Varying a minibinder against a Pseudomonas antirestriction protein

A methionine projects from a helix of the target, a Pseudomonas antirestriction protein, offering a flexible, nonpolar side chain for a binder to close around. The binder here is a 64-residue miniprotein. Structures and binding effects alike are computed, not measured, and may be mistaken.

Target sequence: MIIQDQESTPVTSTIVADADRLDFFPTYFGKYFMAGENLLYVHADRFVQNYQRGYWNFYTLSNGGFFAALDTDKEQHVVIADNYCSERMSAEAAGVTLMLFVLGRLLAARIPENESDRFIDLYHKLREFALEHAEAQAILTAID

Starting binder: KGIIVNILDQILTLLTQNKGKWKVGYDEEKGGVFVVFTDEIDENIKAKIQELQKMLAEELAKPQ

Here is the predicted structure of the unmutated complex.
């Protein structure tokens, strides 16, 4: 029997209160907040089958990361042909997946290095949450 | 400087030049954060910003 490390602290998510919603994208994306938001909708429309616009919940992570997810209990069908992905997942898992793609796409946009370092850090923080997620296998298949 | 950064810089320049004539708002129907213009904004400036926003969306929709 192996004694497991008890000092591991899971990354937890907290829903952003209504009063703080307007600050969400500017807080994480800075001057790139329009690009961040546009990329979220672009990736949702491209990857989520039968995507329909709706209300998004915003989440902060205990490690300083973030994501957004549609406010629905409906299963999301995520299809990404280039990754050979056809996964069914919760709205939360899909939201994590989409934001990882958003951060990756923004990093490919040749932004200044100081901004790039910030988004790399945010990507890793969100990936840390994804690895601990109950649907980690589906998320990791999608972003592979 | 890439195309996306150039478009964003143009938008931010116009917004800075028109301080007090816009704010960040949230559109619950679309689920997004938007620039909301006041009545004080020049219609030509508003139209230019909206054109740049459309150009941004088009560039962001392109594959990597």
């Amino acid at each position: 029997m192996i004694i497991q490390d008890q000092e591991s602290t899971p990354v937890t998510s907290t829903i952003v209160a209504d009063a703080d919603r307007l600050d969400f994208f500017p807080t994480y994306f800075g001057k790139y907040f329009m690009a961040g938001e546009n990329l979220l909708y672009v990736h949702a429309d491209r990857f989520v089958q039968n995507y329909q616009r709706g209300y998004w919940n915003f989440y902060t992570l205990s490690n300083g990361g973030f994501f957004a997810a549609l406010d629905t209990d409906k299963e999301q069908h995520v299809v990404i042909a280039d990754n050979y992905c056809s996964e069914r997942m919760s709205a939360e898992a899909a939201g994590v997946t989409l934001m990882l793609f958003v951060l990756g796409r923004l990093l490919a946009a040749r932004i200044p290095e100081n901004e790039s370092d910030r988004f790399i850090d945010l990507y890793h923080k969100l990936r840390e949450f994804a690895l601990e997620h109950a649907e980690a296998q589906a998320i990791l298949t999608a972003i592979d | 400087k890439g195309i996306i950064v150039n478009i964003l810089d143009q938008i931010l320049t116009l917004l800075t030049q028109n301080k007090g004539k816009w704010k960040v708002g949230y559109d619950e129907e679309k689920g997004g954060v938007f620039v909301v213009f006041t009545d004080e904004i020049d219609e030509n400036i508003k139209a230019k910003i909206q054109e740049l926003q459309k150009m941004l969306a088009e560039e962001l929709a392109k594959p990597q």

At the start, binder Ile11, Val35 and Leu56 gather around that methionine, Met34. The binder's first helix meets target loops at Lys31, Tyr32, Ala109 and Ile111, its second strand makes backbone hydrogen bonds to target Glu37 and Tyr41, and its second helix lies against target Ala35, Asn38 and Leu39. Each step mutates the current lead, the best design so far.

Problem: Would the Val33→Thr variant be a stronger or a weaker candidate for binding the target?

Solution: Stronger, by prediction. Binder Val33, in the second strand, hydrogen-bonds to target Glu37 through its backbone. Threonine keeps that bond, adds another and rests against the glutamate. Its hydroxyl probably supplies a partner for the carboxylate while preserving valine's branched shape. Thr33 is carried forward.

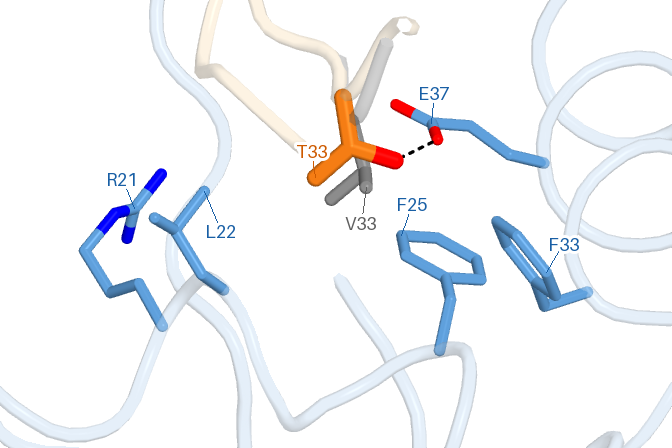
Val33→Thr near target Phe33 and Glu37, with the old side chain gray, the new one orange and target residues blue. Only one of the repeated predictions is pictured each time, with dashes for its possible hydrogen bonds; some don't hold up in repeat predictions, and the text doesn't count them.

Problem: Tell me whether the Gly32→Val/Thr33→Tyr variant gains or loses affinity.

Solution: It is predicted to lose a great deal. In the current lead these strand residues hydrogen-bond to target Tyr41 and Glu37, respectively, but the variant cannot be placed reliably on the target. Added bulk may keep the strand from approaching, though neither mutation can be blamed alone.

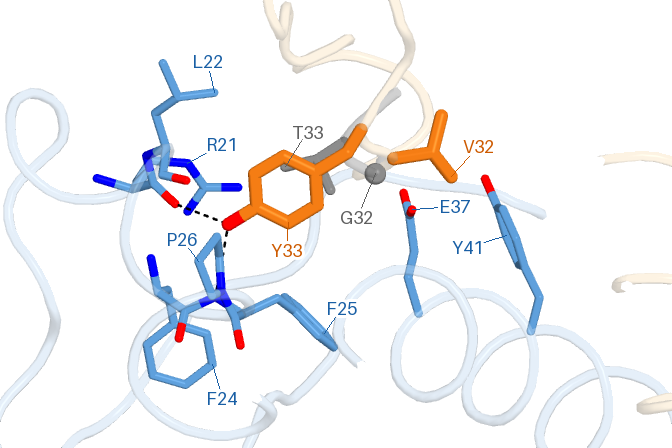
Gly32→Val/Thr33→Tyr near target Glu37 and Tyr41.

Problem: Does the Val24→Leu/Gly31→Lys variant retain less affinity than the current lead?

Solution: No, it is predicted to hold far more. In the first strand, binder Val24 only grazes target Leu22, whereas the longer leucine settles on target Phe33. In the second, binder Lys31 keeps glycine's backbone bond to target Tyr41 and also lies against target Gly54. The new packing seems to outweigh the loss of binder Tyr26's hydrogen bond to target Arg21 and of binder Thr33's packing on Glu37. The mutations' contributions cannot be separated, and both are kept.

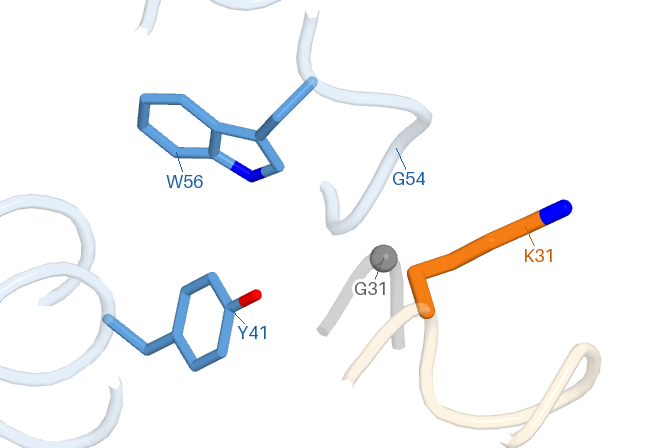
Gly31→Lys near target Tyr41, Gly54 and Trp56.

Problem: Consider Ala57→Leu. Does it raise, lower, or preserve binding?

Solution: It lowers predicted binding. Binder Ala57, in the second helix, just brushes target Asn38, and leucine presses against it. Covering a polar amide with a group that cannot hydrogen-bond may cost more than the contact returns.

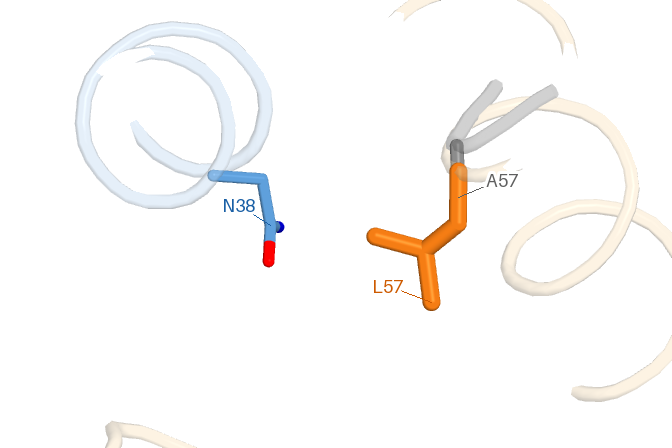
Ala57→Leu beside target Asn38.

Problem: Would Gly2→Trp make a stronger or a weaker candidate?

Solution: Much weaker, as modelled. Binder Gly2, in the opening loop, scarcely meets target Ala109 and Arg110, while tryptophan lies against Arg110. That contact does not explain the loss; perhaps the loop needs glycine's flexibility.

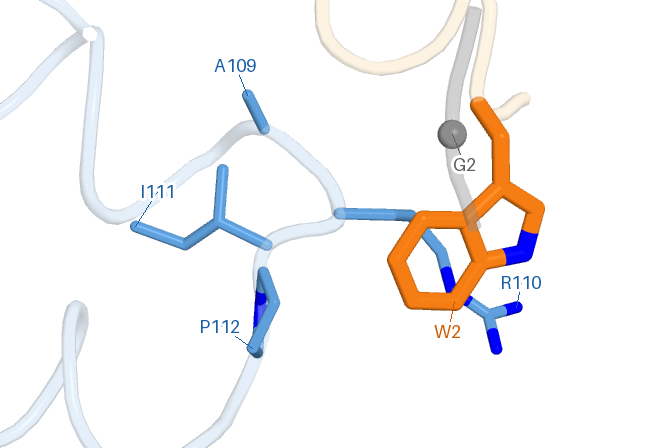
Gly2→Trp near target Ala109, Arg110 and Ile111.

Problem: Tell me whether Leu15→Ile/Leu60→Arg gains or loses affinity.

Solution: It loses heavily in the prediction, and no dependable binding arrangement emerges. Binder Leu15, in the first helix, only skims target Met34, but Leu60, in the second, nestles among target Ala35, Asn38 and Leu39. A charge in that largely nonpolar patch is a plausible cause, though the paired change leaves this unproven.

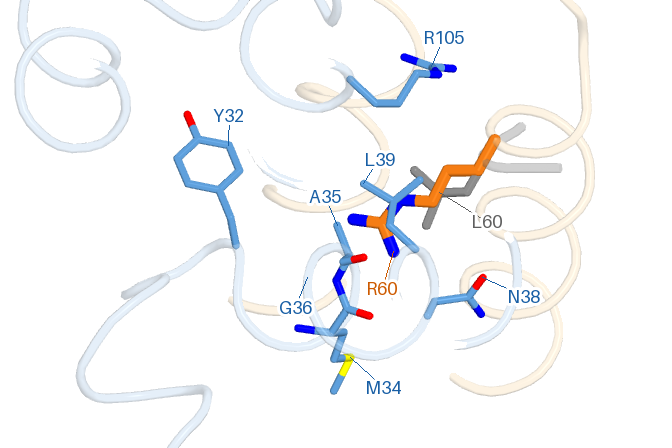
Leu60→Arg, overlaid on the current lead's pose, near target Ala35, Asn38 and Leu39.

Problem: Does the Leu12→Pro variant retain less affinity than the current lead?

Solution: Yes, far less is predicted. Either residue touches target Lys31, but proline lacks a backbone amide hydrogen and probably distorts the first helix. Contacts shift elsewhere too: binder Val5 leaves target Ile111, Leu60 leaves target Asn38, and Leu56 trades target Met34 for Ala35. New contacts from binder Val35 and Gln53 to Met34 apparently do not compensate.

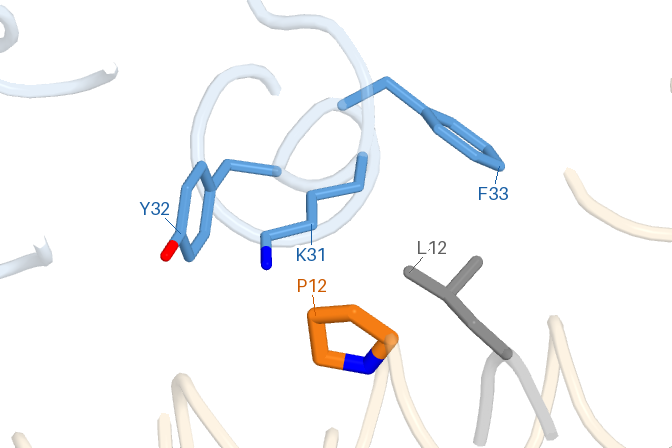
Leu12→Pro near target Lys31, Tyr32 and Phe33.

Problem: Consider Asp9→Ala. Does it raise, lower, or preserve binding?

Solution: It lowers computed binding. Binder Asp9, in the first helix, forms a salt bridge with target Lys31, while alanine makes no lasting contact. Losing the paired charges is the likely cost.

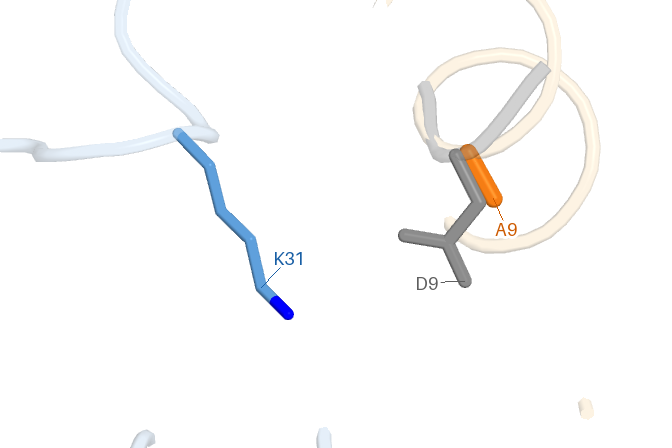
Asp9→Ala beside target Lys31.

Problem: Would the Gly32→Tyr variant be a stronger or a weaker candidate?

Solution: Far weaker, the prediction suggests. Binder Gly32 now sits lightly against target Glu37 and Tyr41. The new ring leans on Tyr41, but neighbouring binder Lys31 loses its backbone bond to that residue. A large side chain here may crowd the strand out of its preferred position.

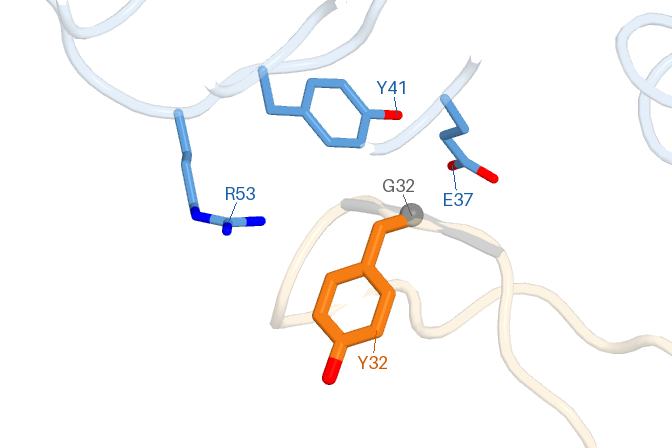
Gly32→Tyr near target Glu37, Tyr41 and Arg53.

Problem: Tell me whether Gly32→Tyr/Gln64→Leu gains or loses affinity.

Solution: Its predicted affinity falls sharply. The tyrosine again meets target Tyr41. At the binder's tail, leucine keeps glutamine's contact with target Arg105 and adds Ala108. Since Gly32→Tyr is very costly alone, we learn only that Leu64 does not rescue it.

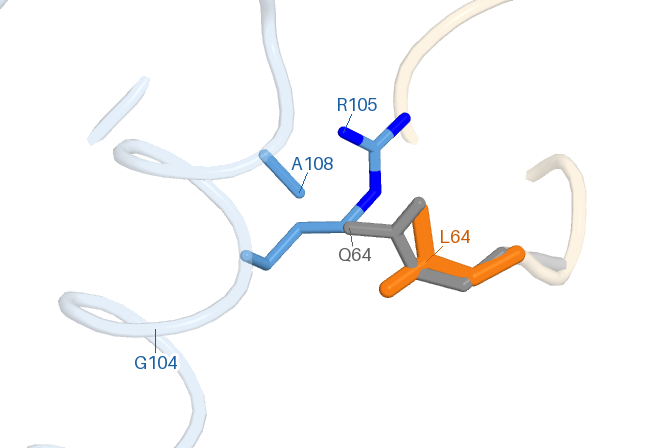
Gln64→Leu near target Arg105 and Ala108.

Problem: Does Ile11→Met/Leu15→Trp retain less affinity than the current lead?

Solution: Yes, it is expected to retain far less. In the first helix, binder Ile11 rests on target Met34 and Leu15 lies at its fringe. The variant finds no convincing position on the target. A longer chain and a bulky ring may overfill the space around the methionine, but their separate effects are unknown.

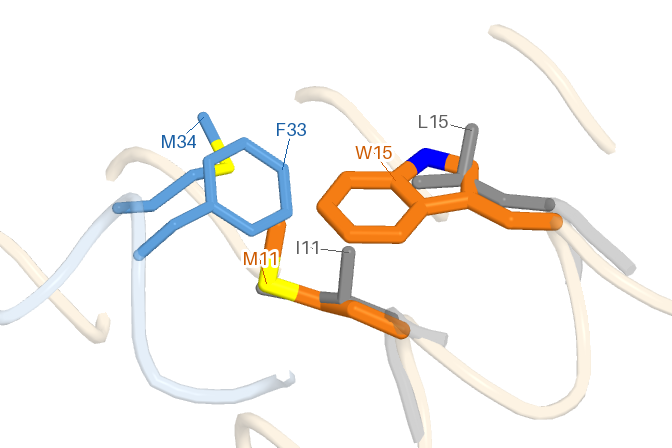
Ile11→Met/Leu15→Trp near target Phe33 and Met34.

Problem: Consider Leu60→Ile. Does it raise, lower, or preserve binding?

Solution: It lowers modelled binding. Isoleucine keeps leucine's contacts with target Ala35, Asn38 and Leu39 and adds Val42, so lost contacts are not the explanation. Branching next to the backbone may suit both the helix and this patch less well.

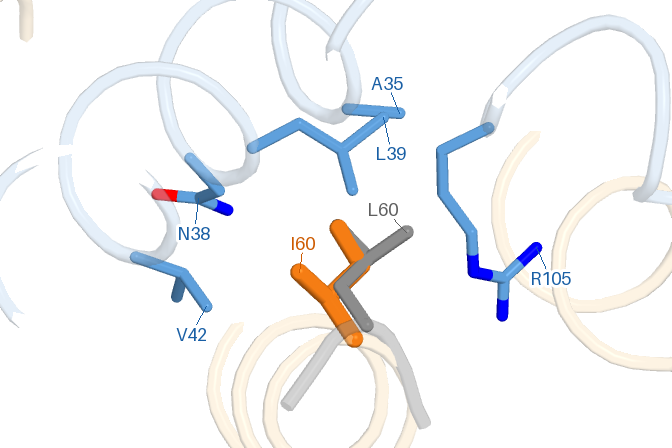
Leu60→Ile near target Ala35, Asn38, Leu39 and Val42.

Problem: Would Leu8→Val make a stronger or a weaker candidate?

Solution: Stronger, as computed. Binder Leu8, in the first helix, contacts target Tyr32, and valine touches both that residue and target Lys31. Binder Gln53 also reaches target Met34, and binder Leu56 reaches target Ala35, suggesting that the shorter side chain lets the helices settle closer. Val8 joins the current lead.

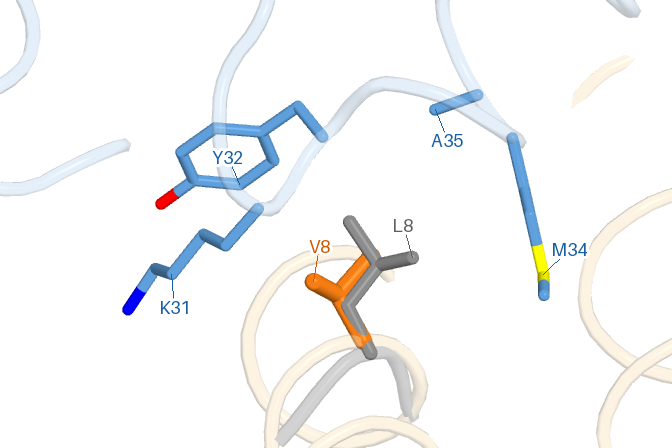
Leu8→Val near target Lys31, Tyr32 and Met34.

Problem: Tell me whether the Phe34→Lys variant gains or loses affinity.

Solution: It gains predicted affinity. Neither residue at this second-strand position makes sustained contact with the target, so the contacts offer no explanation. Lysine may simply suit a position facing water. Lys34 is carried forward.

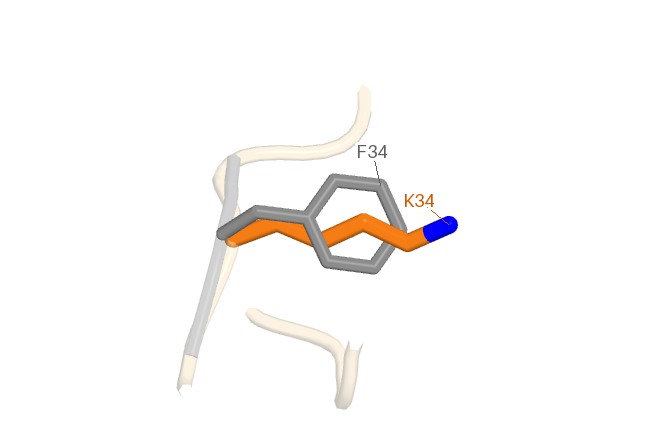
Phe34→Lys on the binder, with no target residue near enough to draw.

Problem: Does the Leu60→Phe variant retain less affinity than the current lead?

Solution: Yes, less is predicted. Phenylalanine still meets target Ala35, Asn38 and Leu39, while adding contact with target Arg105 and a backbone bond to target Arg46. As with isoleucine, fit seems to matter more than reach, and a rigid ring may sit less comfortably than leucine.

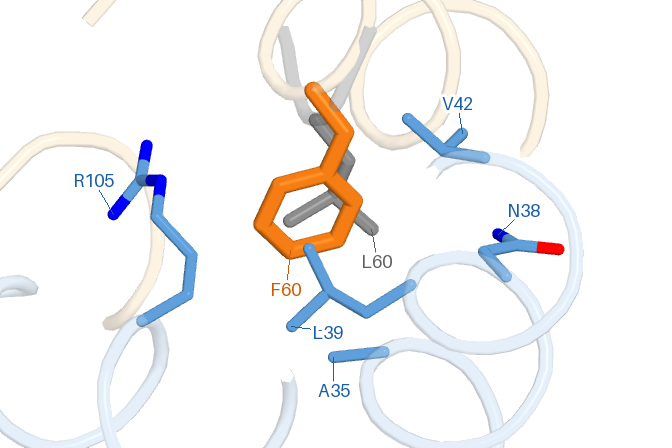
Leu60→Phe near target Ala35, Asn38, Leu39 and Arg105.

Problem: Consider Lys1→Gln. Does it raise, lower, or preserve binding?

Solution: It roughly preserves predicted binding. The binder's terminal lysine hardly reaches target Arg110, and glutamine has no persistent partner. So marginal a contact probably contributes little. The current lead keeps Lys1.

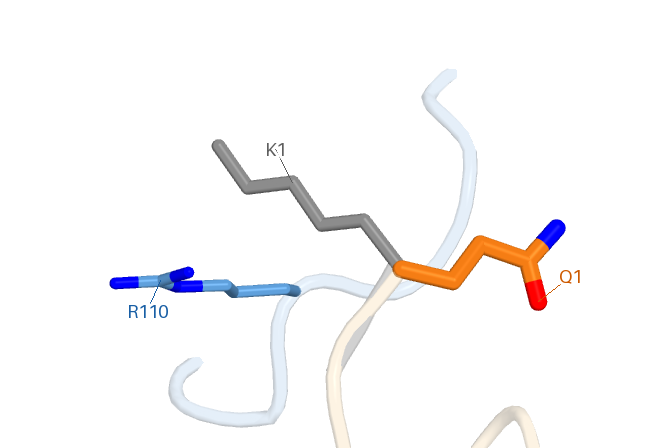
Lys1→Gln beside target Arg110.

Problem: Would the Tyr26→Phe variant be a stronger or a weaker candidate?

Solution: Neither; it is modelled as about equivalent. Binder Tyr26, in the first strand, grazes target Leu22 and Tyr55, and phenylalanine grazes only Leu22. With the earlier hydrogen bond to target Arg21 already gone, the hydroxyl seems dispensable. Tyr26 stays.

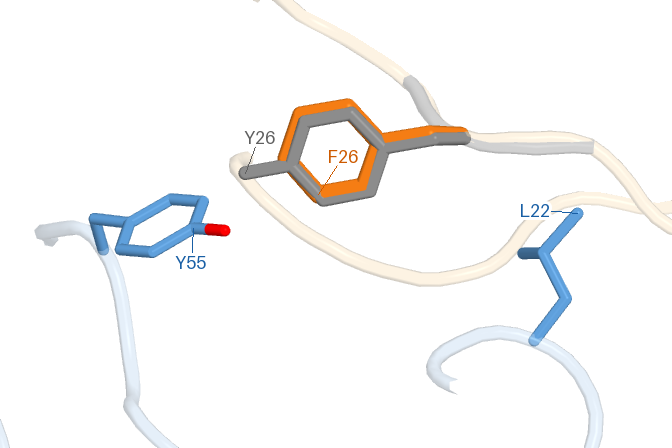
Tyr26→Phe near target Leu22 and Tyr55.

Problem: Tell me whether Leu60→Trp/Gln64→Tyr gains or loses affinity.

Solution: A large loss is predicted. Tryptophan keeps leucine's partners, extends to target Arg105 and Leu106, and hydrogen-bonds to the backbone of target Ala35. Binder Tyr64 rests on Arg105, as glutamine does. Elsewhere, binder Lys30 loses its backbone bond to target Arg53, so the added bulk may shift the whole binder. Neither mutation is isolated here.

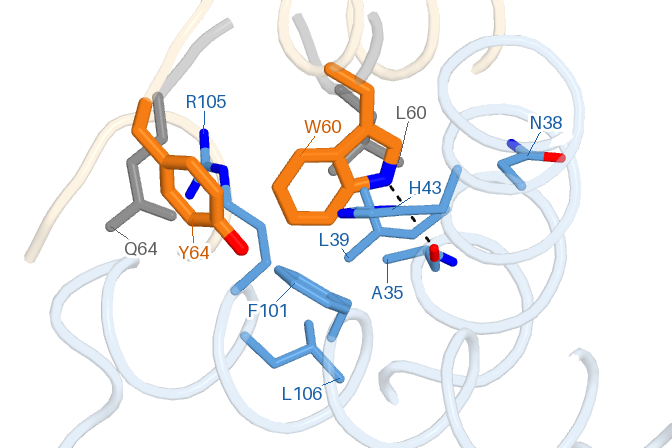
Leu60→Trp/Gln64→Tyr near target Ala35, Leu39, Arg105 and Leu106.

Problem: Does the Leu56→Lys variant retain less affinity than the current lead?

Solution: Yes, far less, by prediction. Binder Leu56, in the second helix, covers target Met34 and Ala35, and with lysine the binder's placement becomes uncertain. These nonpolar side chains offer a charge no partner, so burying one there is probably costly.

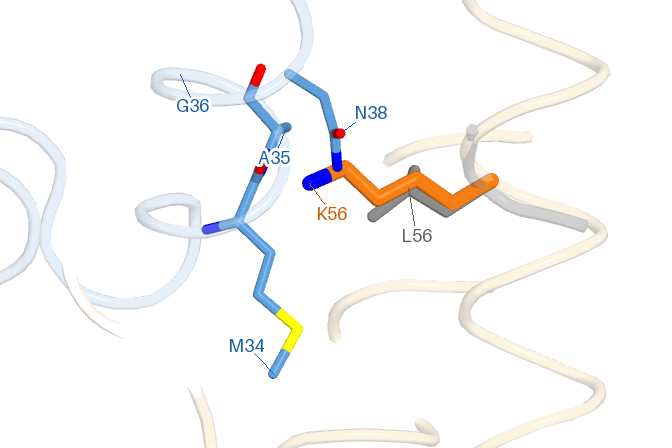
Leu56→Lys, overlaid on the current lead's pose, near target Met34 and Ala35.

The best design overall carries Leu8→Val/Val24→Leu/Gly31→Lys/Val33→Thr/Phe34→Lys. Its interface is confidently modelled, and it is predicted to bind far better than the start.

Final binder: KGIIVNIVDQILTLLTQNKGKWKLGYDEEKKGTKVVFTDEIDENIKAKIQELQKMLAEELAKPQ

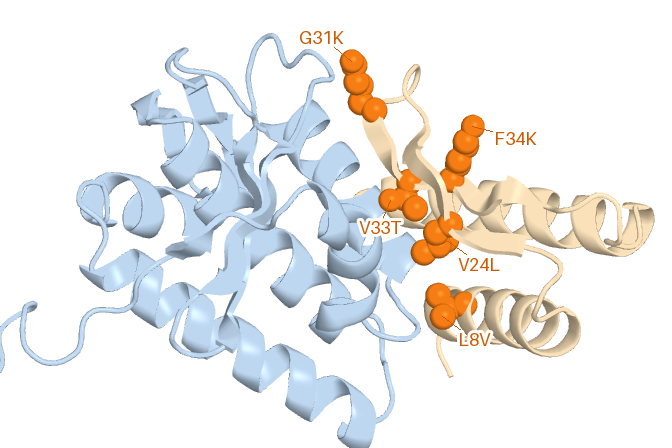
The final complex, with the target pale blue, the binder pale orange and side chains that differ from the start as orange spheres.

The predictions favor moderately sized nonpolar side chains against the target helix bearing Met34. Binder Ile11 and Leu56 flank the methionine, joined by Gln53, while Leu60 fits target Ala35, Asn38 and Leu39 better than isoleucine or phenylalanine does. Facing the target loop at Lys31 and Tyr32, they favor an unbroken binder helix with a compact Val8, an acidic Asp9 and Leu12.

Along the binder's second strand, they favor glycine at position 32 and a small hydrogen-bond donor, Thr33, facing target Glu37. Binder Leu24 and Lys31 are favored as a pair, reaching target Phe33 and Gly54, and binder Lys34 helps without a steady contact.

They disfavor proline in the first helix, bulk at binder positions 2, 32 and 57, loss of the salt bridge, and positive charge against the nonpolar patch around target Met34 and Ala35. Several variants touch more of the target yet are predicted to bind less well, so matching shape and polarity appears to matter more than adding contacts.